# Sequence edits in a nanobody against a Mycobacteroides DUF3558 protein

The target is a DUF3558 domain-containing protein from Mycobacteroides. The site spans several strands and the loops and helices around them, presenting a mix of aromatic, aliphatic, polar and charged side chains.

Target sequence: MKIFHHIALMSAVALTVVGCGGNTVSGDAITATNTARAGHDTATSSSPTVTNTLPGPHPPPNQNSDGTTFDPCLAYSAAELSKWGLDPATVKDIGATTTLQRGCSWQGDGWYVQQLVINRSISEYLDTNNYPDAKPVAIAGLQGSTHRLGQSGTAFCSAQIPSQRAVVATLVSLDRPSAQKAIGDACTKAIEIATDTVPKLPK

The binder is a nanobody of 115 residues, with this starting sequence: QVQLVESGGGLVQAGGSLRLSCAASGFSIEFAFSAWYRQAPGKEREWVAAIFGFGGWAKYADSVKGRFTISRDNAKNTVYLQMNSLKPEDTAVYYCYVYDALPYWGQGTQVTVSA

Residues are numbered sequentially along each chain, not by an antibody scheme. All structures and effects on binding are computed predictions, not measurements. Each variant is compared with the parent sequence, meaning the best design up to that point.

## D100F

The CDR3 edit D100F is predicted to improve binding, and this variant becomes the parent sequence. The aspartate side chain hydrogen-bonds to target Gln101 and Gln114. Phenylalanine gives up those bonds, keeps the backbone hydrogen bond to Gln101, and rests against target Ile94, Thr98 and Gln101. The gain may come from removing a charge that is costly to bury in this partly nonpolar patch.

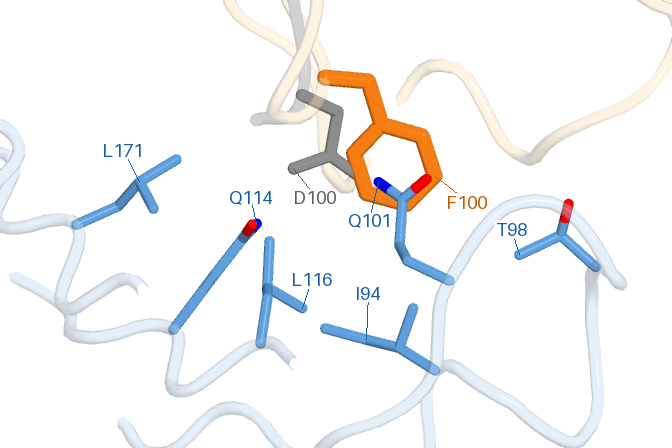
D100F, with the old side chain in gray, the new one in orange and target residues, including Ile94, Thr98, Gln101 and Gln114, in blue. Dashes in these pictures mark polar contacts in a single prediction; a bond that most other predictions lack is treated as absent in the text.

## W57S, Y99F, F100S and A101G

Together, W57S, Y99F, F100S and A101G leave predicted binding about the same, so the parent sequence stands. Binder Ser57 stays with target Asp175 but no longer reaches Pro177 or Gln180. Binder Phe99 loses the hydrogen bond to target His147 and adds contact with Ser158, while binder Ser100 trades packing for a side-chain hydrogen bond to target Gln101. Binder Gly101 retains the backbone bond to target Tyr125. The binder also shifts, and gains may be masking losses.

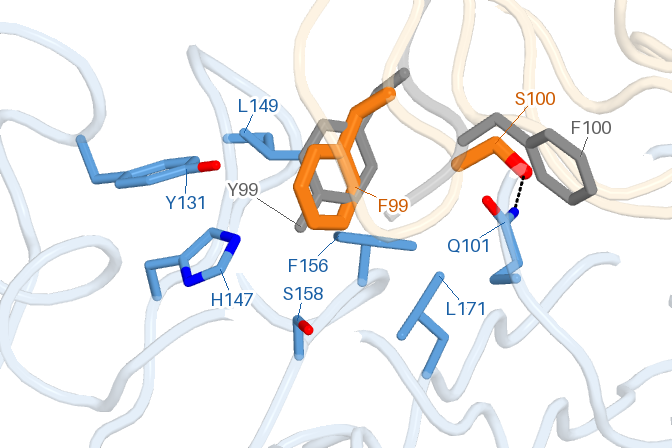
Y99F and F100S, shown with target Gln101, Tyr131, His147, Phe156 and Ser158.

## F54Q

F54Q, in CDR2, is predicted to be tolerated, but brings no gain and is not kept. Phenylalanine lies against target Gln107 and Tyr112, with a backbone hydrogen bond to Asp175. In an altered pose, glutamine retains only the Tyr112 contact and bonds to target Gln114, apparently an even exchange.

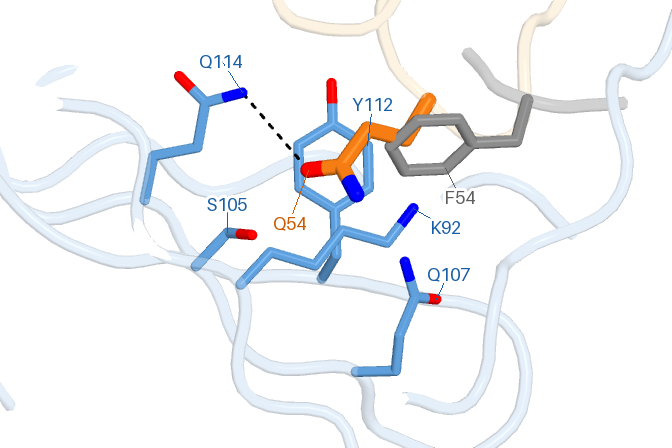
F54Q beside target Gln107, Tyr112 and Gln114.

## F27L, E30R, W57D and F100I

Predicted binding is far weaker with F27L, E30R, W57D and F100I, and the variant is discarded. In CDR1, Glu30 forms a salt bridge with target Lys92, whereas arginine puts two positive charges close together. Binder Leu27 loses the packing against target Leu100, binder Asp57 only grazes the similarly charged target Asp175, and binder Ile100 keeps just its backbone bond. Repulsion and lost packing are both plausible causes, but no single edit can be blamed.

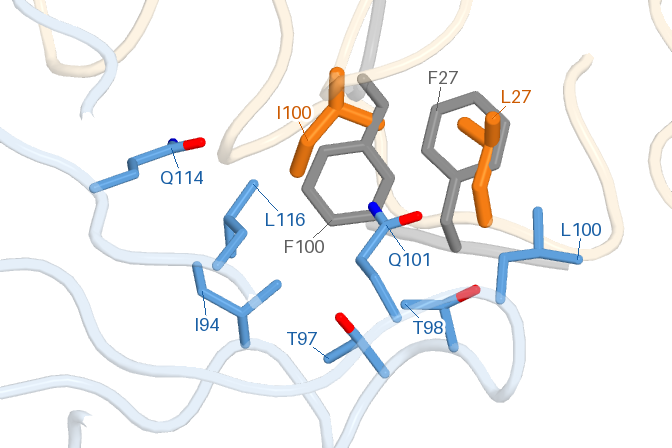
F100I and F27L among target Ile94, Thr97, Thr98, Leu100 and Gln101.

## F27L, F33Y, Y97F and Y104R

The variant carrying F27L, F33Y, Y97F and Y104R is predicted to bind worse and is set aside. Here binder Leu27 still meets target Leu100, and binder Arg104 is as marginal there as the tyrosine it replaces. Binder Tyr33 keeps contact with target Leu149, which binder Phe97 now engages more fully. These contacts do not explain the loss.

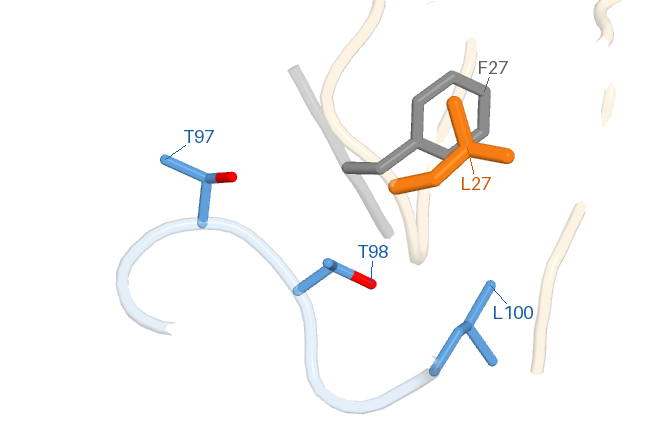
F27L near target Thr97, Thr98 and Leu100.

## F33Q

With F33Q in CDR1, predicted affinity is essentially unchanged, and the parent sequence is retained. Glutamine preserves phenylalanine's contact with target Leu149 and, as the binder moves, adds packing on Phe156 and hydrogen bonds to Tyr112 and Ser173. The new bonds may only repay the cost of taking an amide out of water.

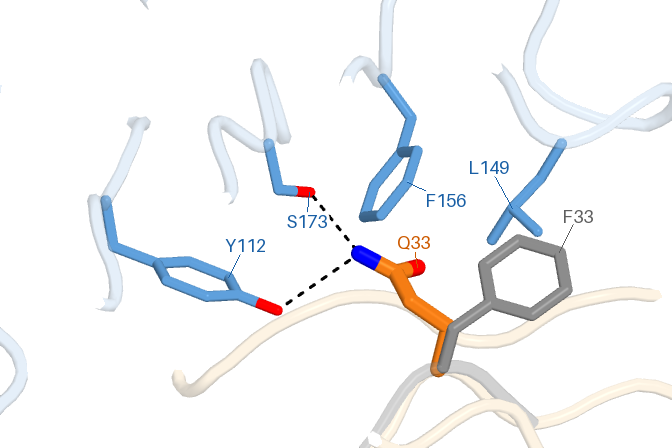
F33Q with target Tyr112, Leu149, Phe156 and Ser173.

## F27W, F52W, Y99I and Y104M

Combining F27W, F52W, Y99I and Y104M is predicted to impair binding, and none is carried forward. Binder Tyr99 sits in a pocket formed by target Tyr131, His147, Leu149, Phe156 and Leu171, of which isoleucine reaches only Tyr131 and Leu149. Binder Trp27 adds contact with target Thr98, binder Trp52 leaves target Ser152 to bond with Ser173, and binder Met104 finds no stable partner. The pose changes, costing binder Phe100 its backbone bond. An underfilled pocket could contribute, although Y99I is not tested alone.

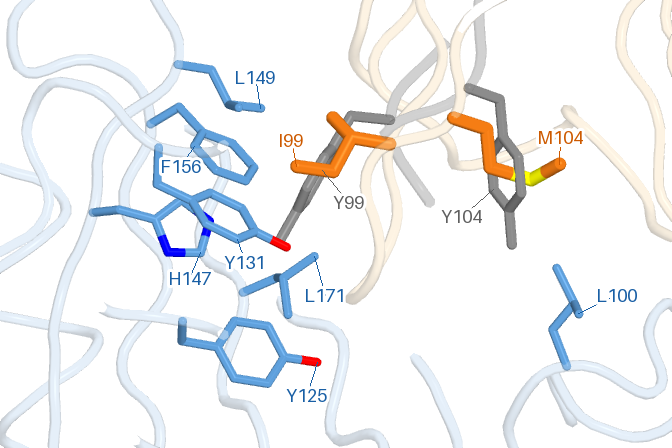
Y99I and Y104M, shown with target Leu100, Tyr131, His147, Leu149 and Phe156.

## A101G

On its own, A101G in CDR3 is predicted to be advantageous, and it joins D100F in the parent sequence. Both alanine and glycine make a backbone hydrogen bond to target Tyr125, so the local contacts do not account for the gain. Removing the methyl group may let the loop settle more comfortably: the binder repositions, and its Phe31 picks up target Thr97.

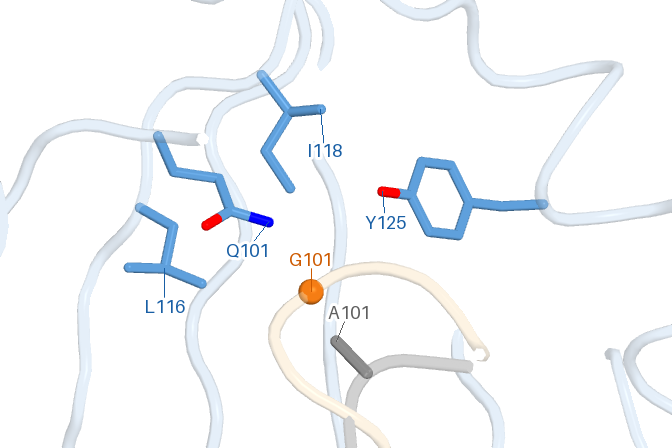
A101G next to target Gln101, Leu116, Ile118 and Tyr125.

## F31Y, F33D, F52I and Y99F

Predicted affinity is higher with F31Y, F33D, F52I and Y99F, and all of them enter the parent sequence. In CDR1, Tyr31 keeps target Lys92 and the backbone bond to Gln114 but leaves Ile94 and Thr97. Binder Asp33 exchanges target Leu149 for Phe156 and a hydrogen bond to Ser173. In CDR2, where Phe52 meets only target Ser152, isoleucine fits against Leu149, Ala155, Phe156 and Ser173. Binder Phe99 remains in its pocket without the hydrogen bond to target His147.

The pose also adjusts. Binder Ala35 reaches target Leu149 and framework Trp47 reaches target Gly150 and Ser152, while binder Gly26 loses its backbone bond to target Thr98. A closer fit around the target's Leu149 loop may explain the gain, which belongs to the edits as a group.

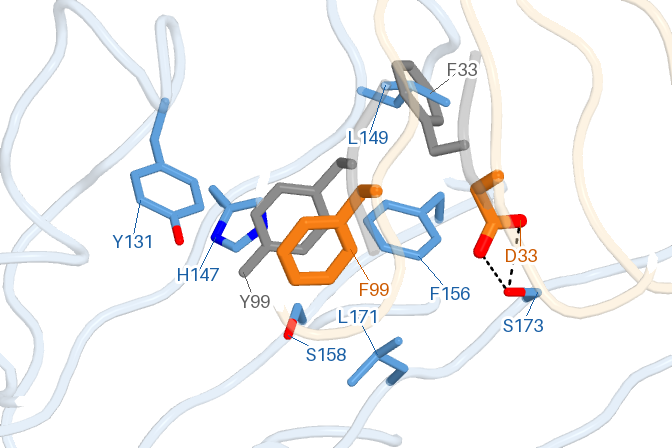
Y99F and F33D among target Tyr131, His147, Leu149, Phe156 and Ser173.

## D33Y

D33Y is predicted to be damaging, so aspartate stays. Tyrosine loses the hydrogen bond to target Ser173 and instead lies against Leu149, bonding to its backbone. The binder shifts: its Ala35 and Ala50 part from target Leu149, and its Trp47 from target Ser152. The large ring seems to make its own contacts at its neighbours' expense.

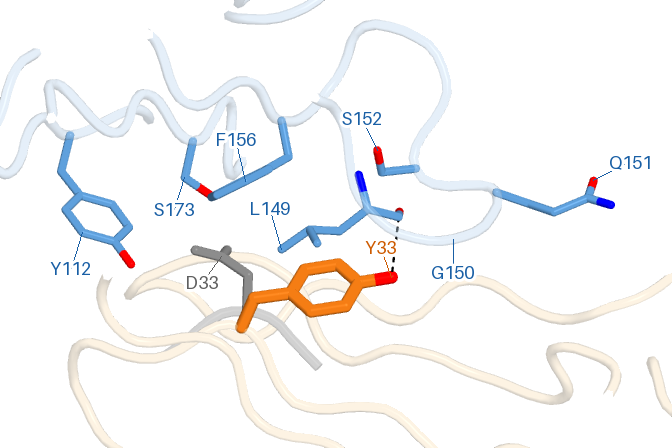
D33Y beside target Leu149, Ser152, Phe156 and Ser173.

## L102M

The CDR3 edit L102M makes little difference to predicted binding and is not adopted. Leucine and methionine both lean on target Ile118 and Arg120, suggesting that either medium-sized nonpolar side chain can cover this patch.

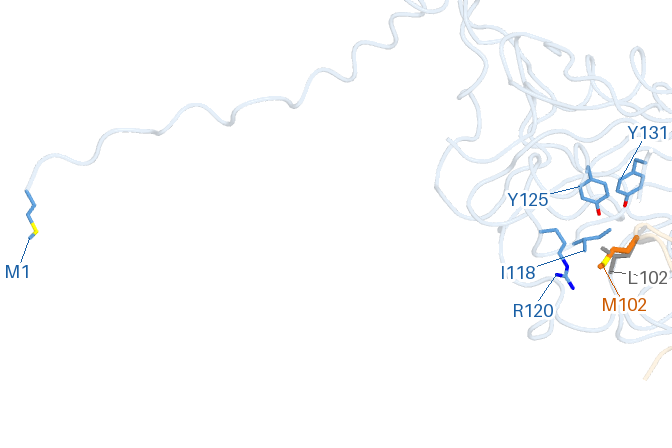
L102M with target Ile118, Arg120, Tyr125 and Tyr131.

## W57S

Predicted affinity is lower for W57S alone, and the parent sequence keeps its CDR2 tryptophan. That residue spreads across target Ala155, Leu174, Asp175, Arg176, Pro177 and Gln180, whereas serine touches only Asp175. The lost surface probably explains the decline. In the earlier combination containing W57S, other edits such as A101G may have offset it, or tryptophan may have contributed less in that pose.

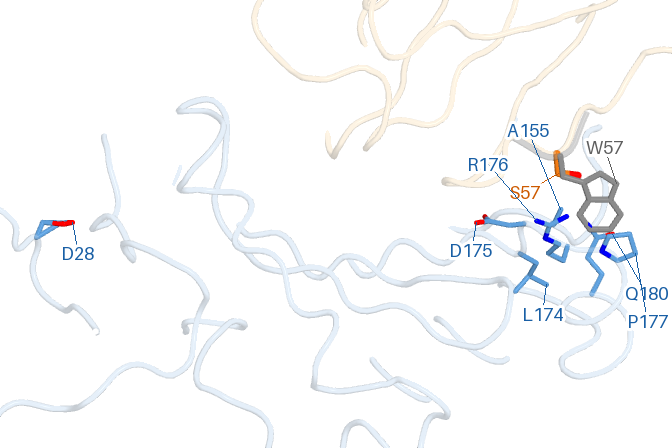
W57S near target Ala155, Leu174, Asp175, Arg176, Pro177 and Gln180.

## D33Q

D33Q is predicted to be tolerated, without displacing the parent sequence. Like aspartate, glutamine contacts target Phe156 and hydrogen-bonds to Ser173, and it adds a bond to Tyr112. A negative charge therefore appears unnecessary at binder position 33, since a neutral amide serves as well.

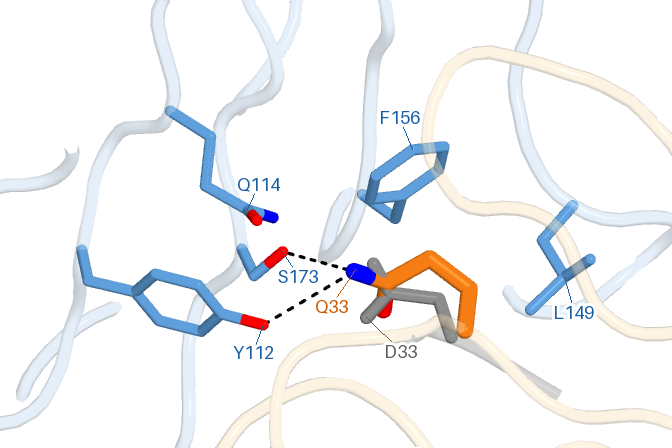
D33Q, shown with target Tyr112, Phe156 and Ser173.

## Y97E

The Y97E variant is predicted to bind far worse and is dropped. In the parent sequence, Tyr97 of CDR3 lies against target Leu149. With glutamate the complex cannot be modelled reliably, so its contacts are unknown. One possible cause is the cost of placing a carboxylate against a nonpolar side chain.

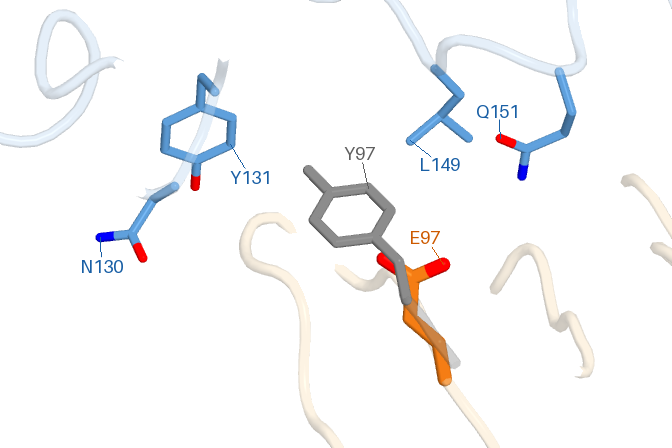
Y97E with target Asn130, Tyr131, Leu149 and Gln151.

## F27M

Predicted binding holds roughly level with F27M in CDR1, and the parent sequence is unchanged. Phenylalanine sits against target Leu100, which methionine only brushes. As the pose shifts, binder Phe100 also loses target Thr98. Neither contact seems to contribute much.

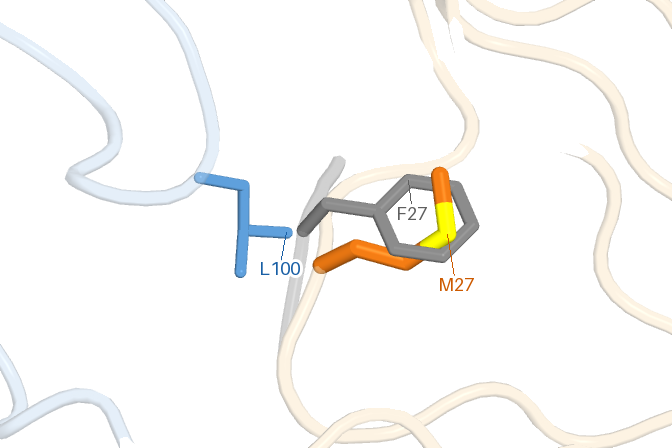
F27M next to target Leu100.

## K59N

K59N, in CDR2, is predicted to impair binding and is not kept. Lysine lies along target Ser152, while the shorter asparagine makes only glancing contact with Ala155. Binder Trp47 also loses target Ser152, and binder Trp57 loses target Leu174. No salt bridge is involved, so lysine may matter for its reach and its support of the neighbouring tryptophans.

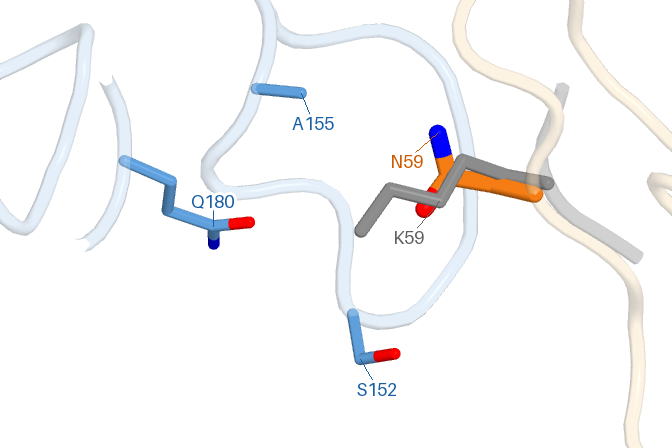
K59N beside target Ser152, Ala155 and Gln180.

## F100S

F100S is predicted to be about neutral, and phenylalanine is retained. Serine keeps the backbone hydrogen bond to target Gln101 but gives up the packing on Ile94, Thr98 and Gln101, and binder Phe27 loses target Leu100. Because the ring appears dispensable, the predicted benefit of D100F probably owes more to removing aspartate than to adding phenylalanine.

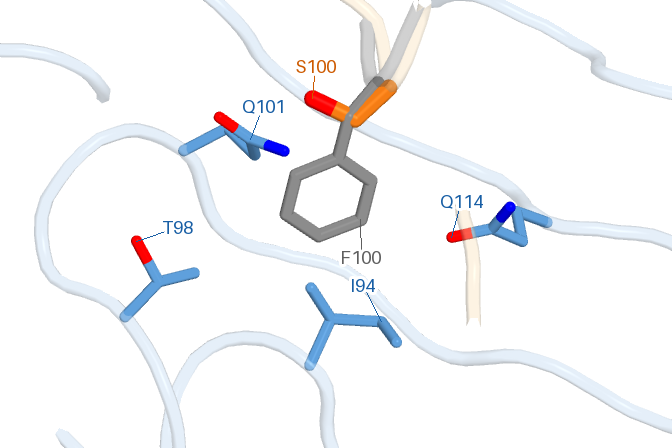
F100S among target Ile94, Thr98, Gln101 and Gln114.

## The design carrying F31Y, F33D, F52I, Y99F, D100F and A101G

The best design overall combines these six edits. Its predicted binding is far stronger than that of the starting nanobody, and its interface is modelled with confidence.

Final sequence: QVQLVESGGGLVQAGGSLRLSCAASGFSIEYADSAWYRQAPGKEREWVAAIIGFGGWAKYADSVKGRFTISRDNAKNTVYLQMNSLKPEDTAVYYCYVFFGLPYWGQGTQVTVSA

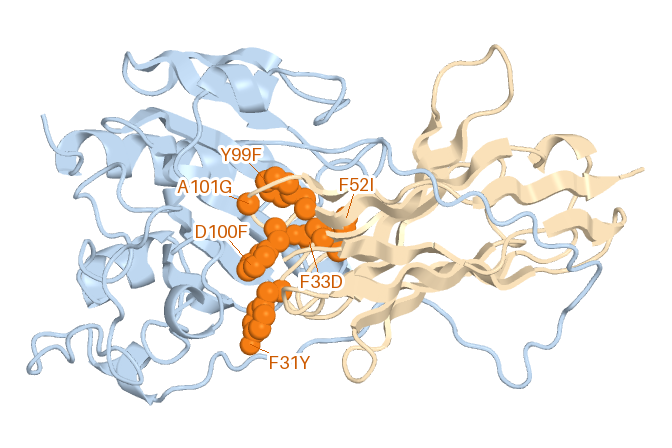
The whole final complex, with the target in pale blue, the binder in pale orange and the side chains that differ from the start as orange spheres.

## What the target wants from a binder

The predictions favor close nonpolar packing around target Leu149 and Phe156. The binder supplies this through Tyr97, an aromatic ring at position 99 that needs no hydroxyl, and Ile52, though the evidence for positions 52 and 99 comes only from combined edits. In CDR2 they favor the broad ring of Trp57 and the long side chain of Lys59. In CDR3 they favor an uncharged residue at position 100 and glycine at 101, whose backbones bond to target Gln101 and Tyr125.

At binder position 33, either aspartate or glutamine can pair with target Ser173. There is also latitude for methionine at positions 27 and 102 and glutamine at 54.

The predictions argue most strongly against glutamate at binder position 97, and also against aspartate at 100, tyrosine at 33, serine at 57 and asparagine at 59. Placing like charges beside target Lys92 or Asp175, or removing the ring at binder position 99, also looks unfavorable, although each appears only alongside other edits.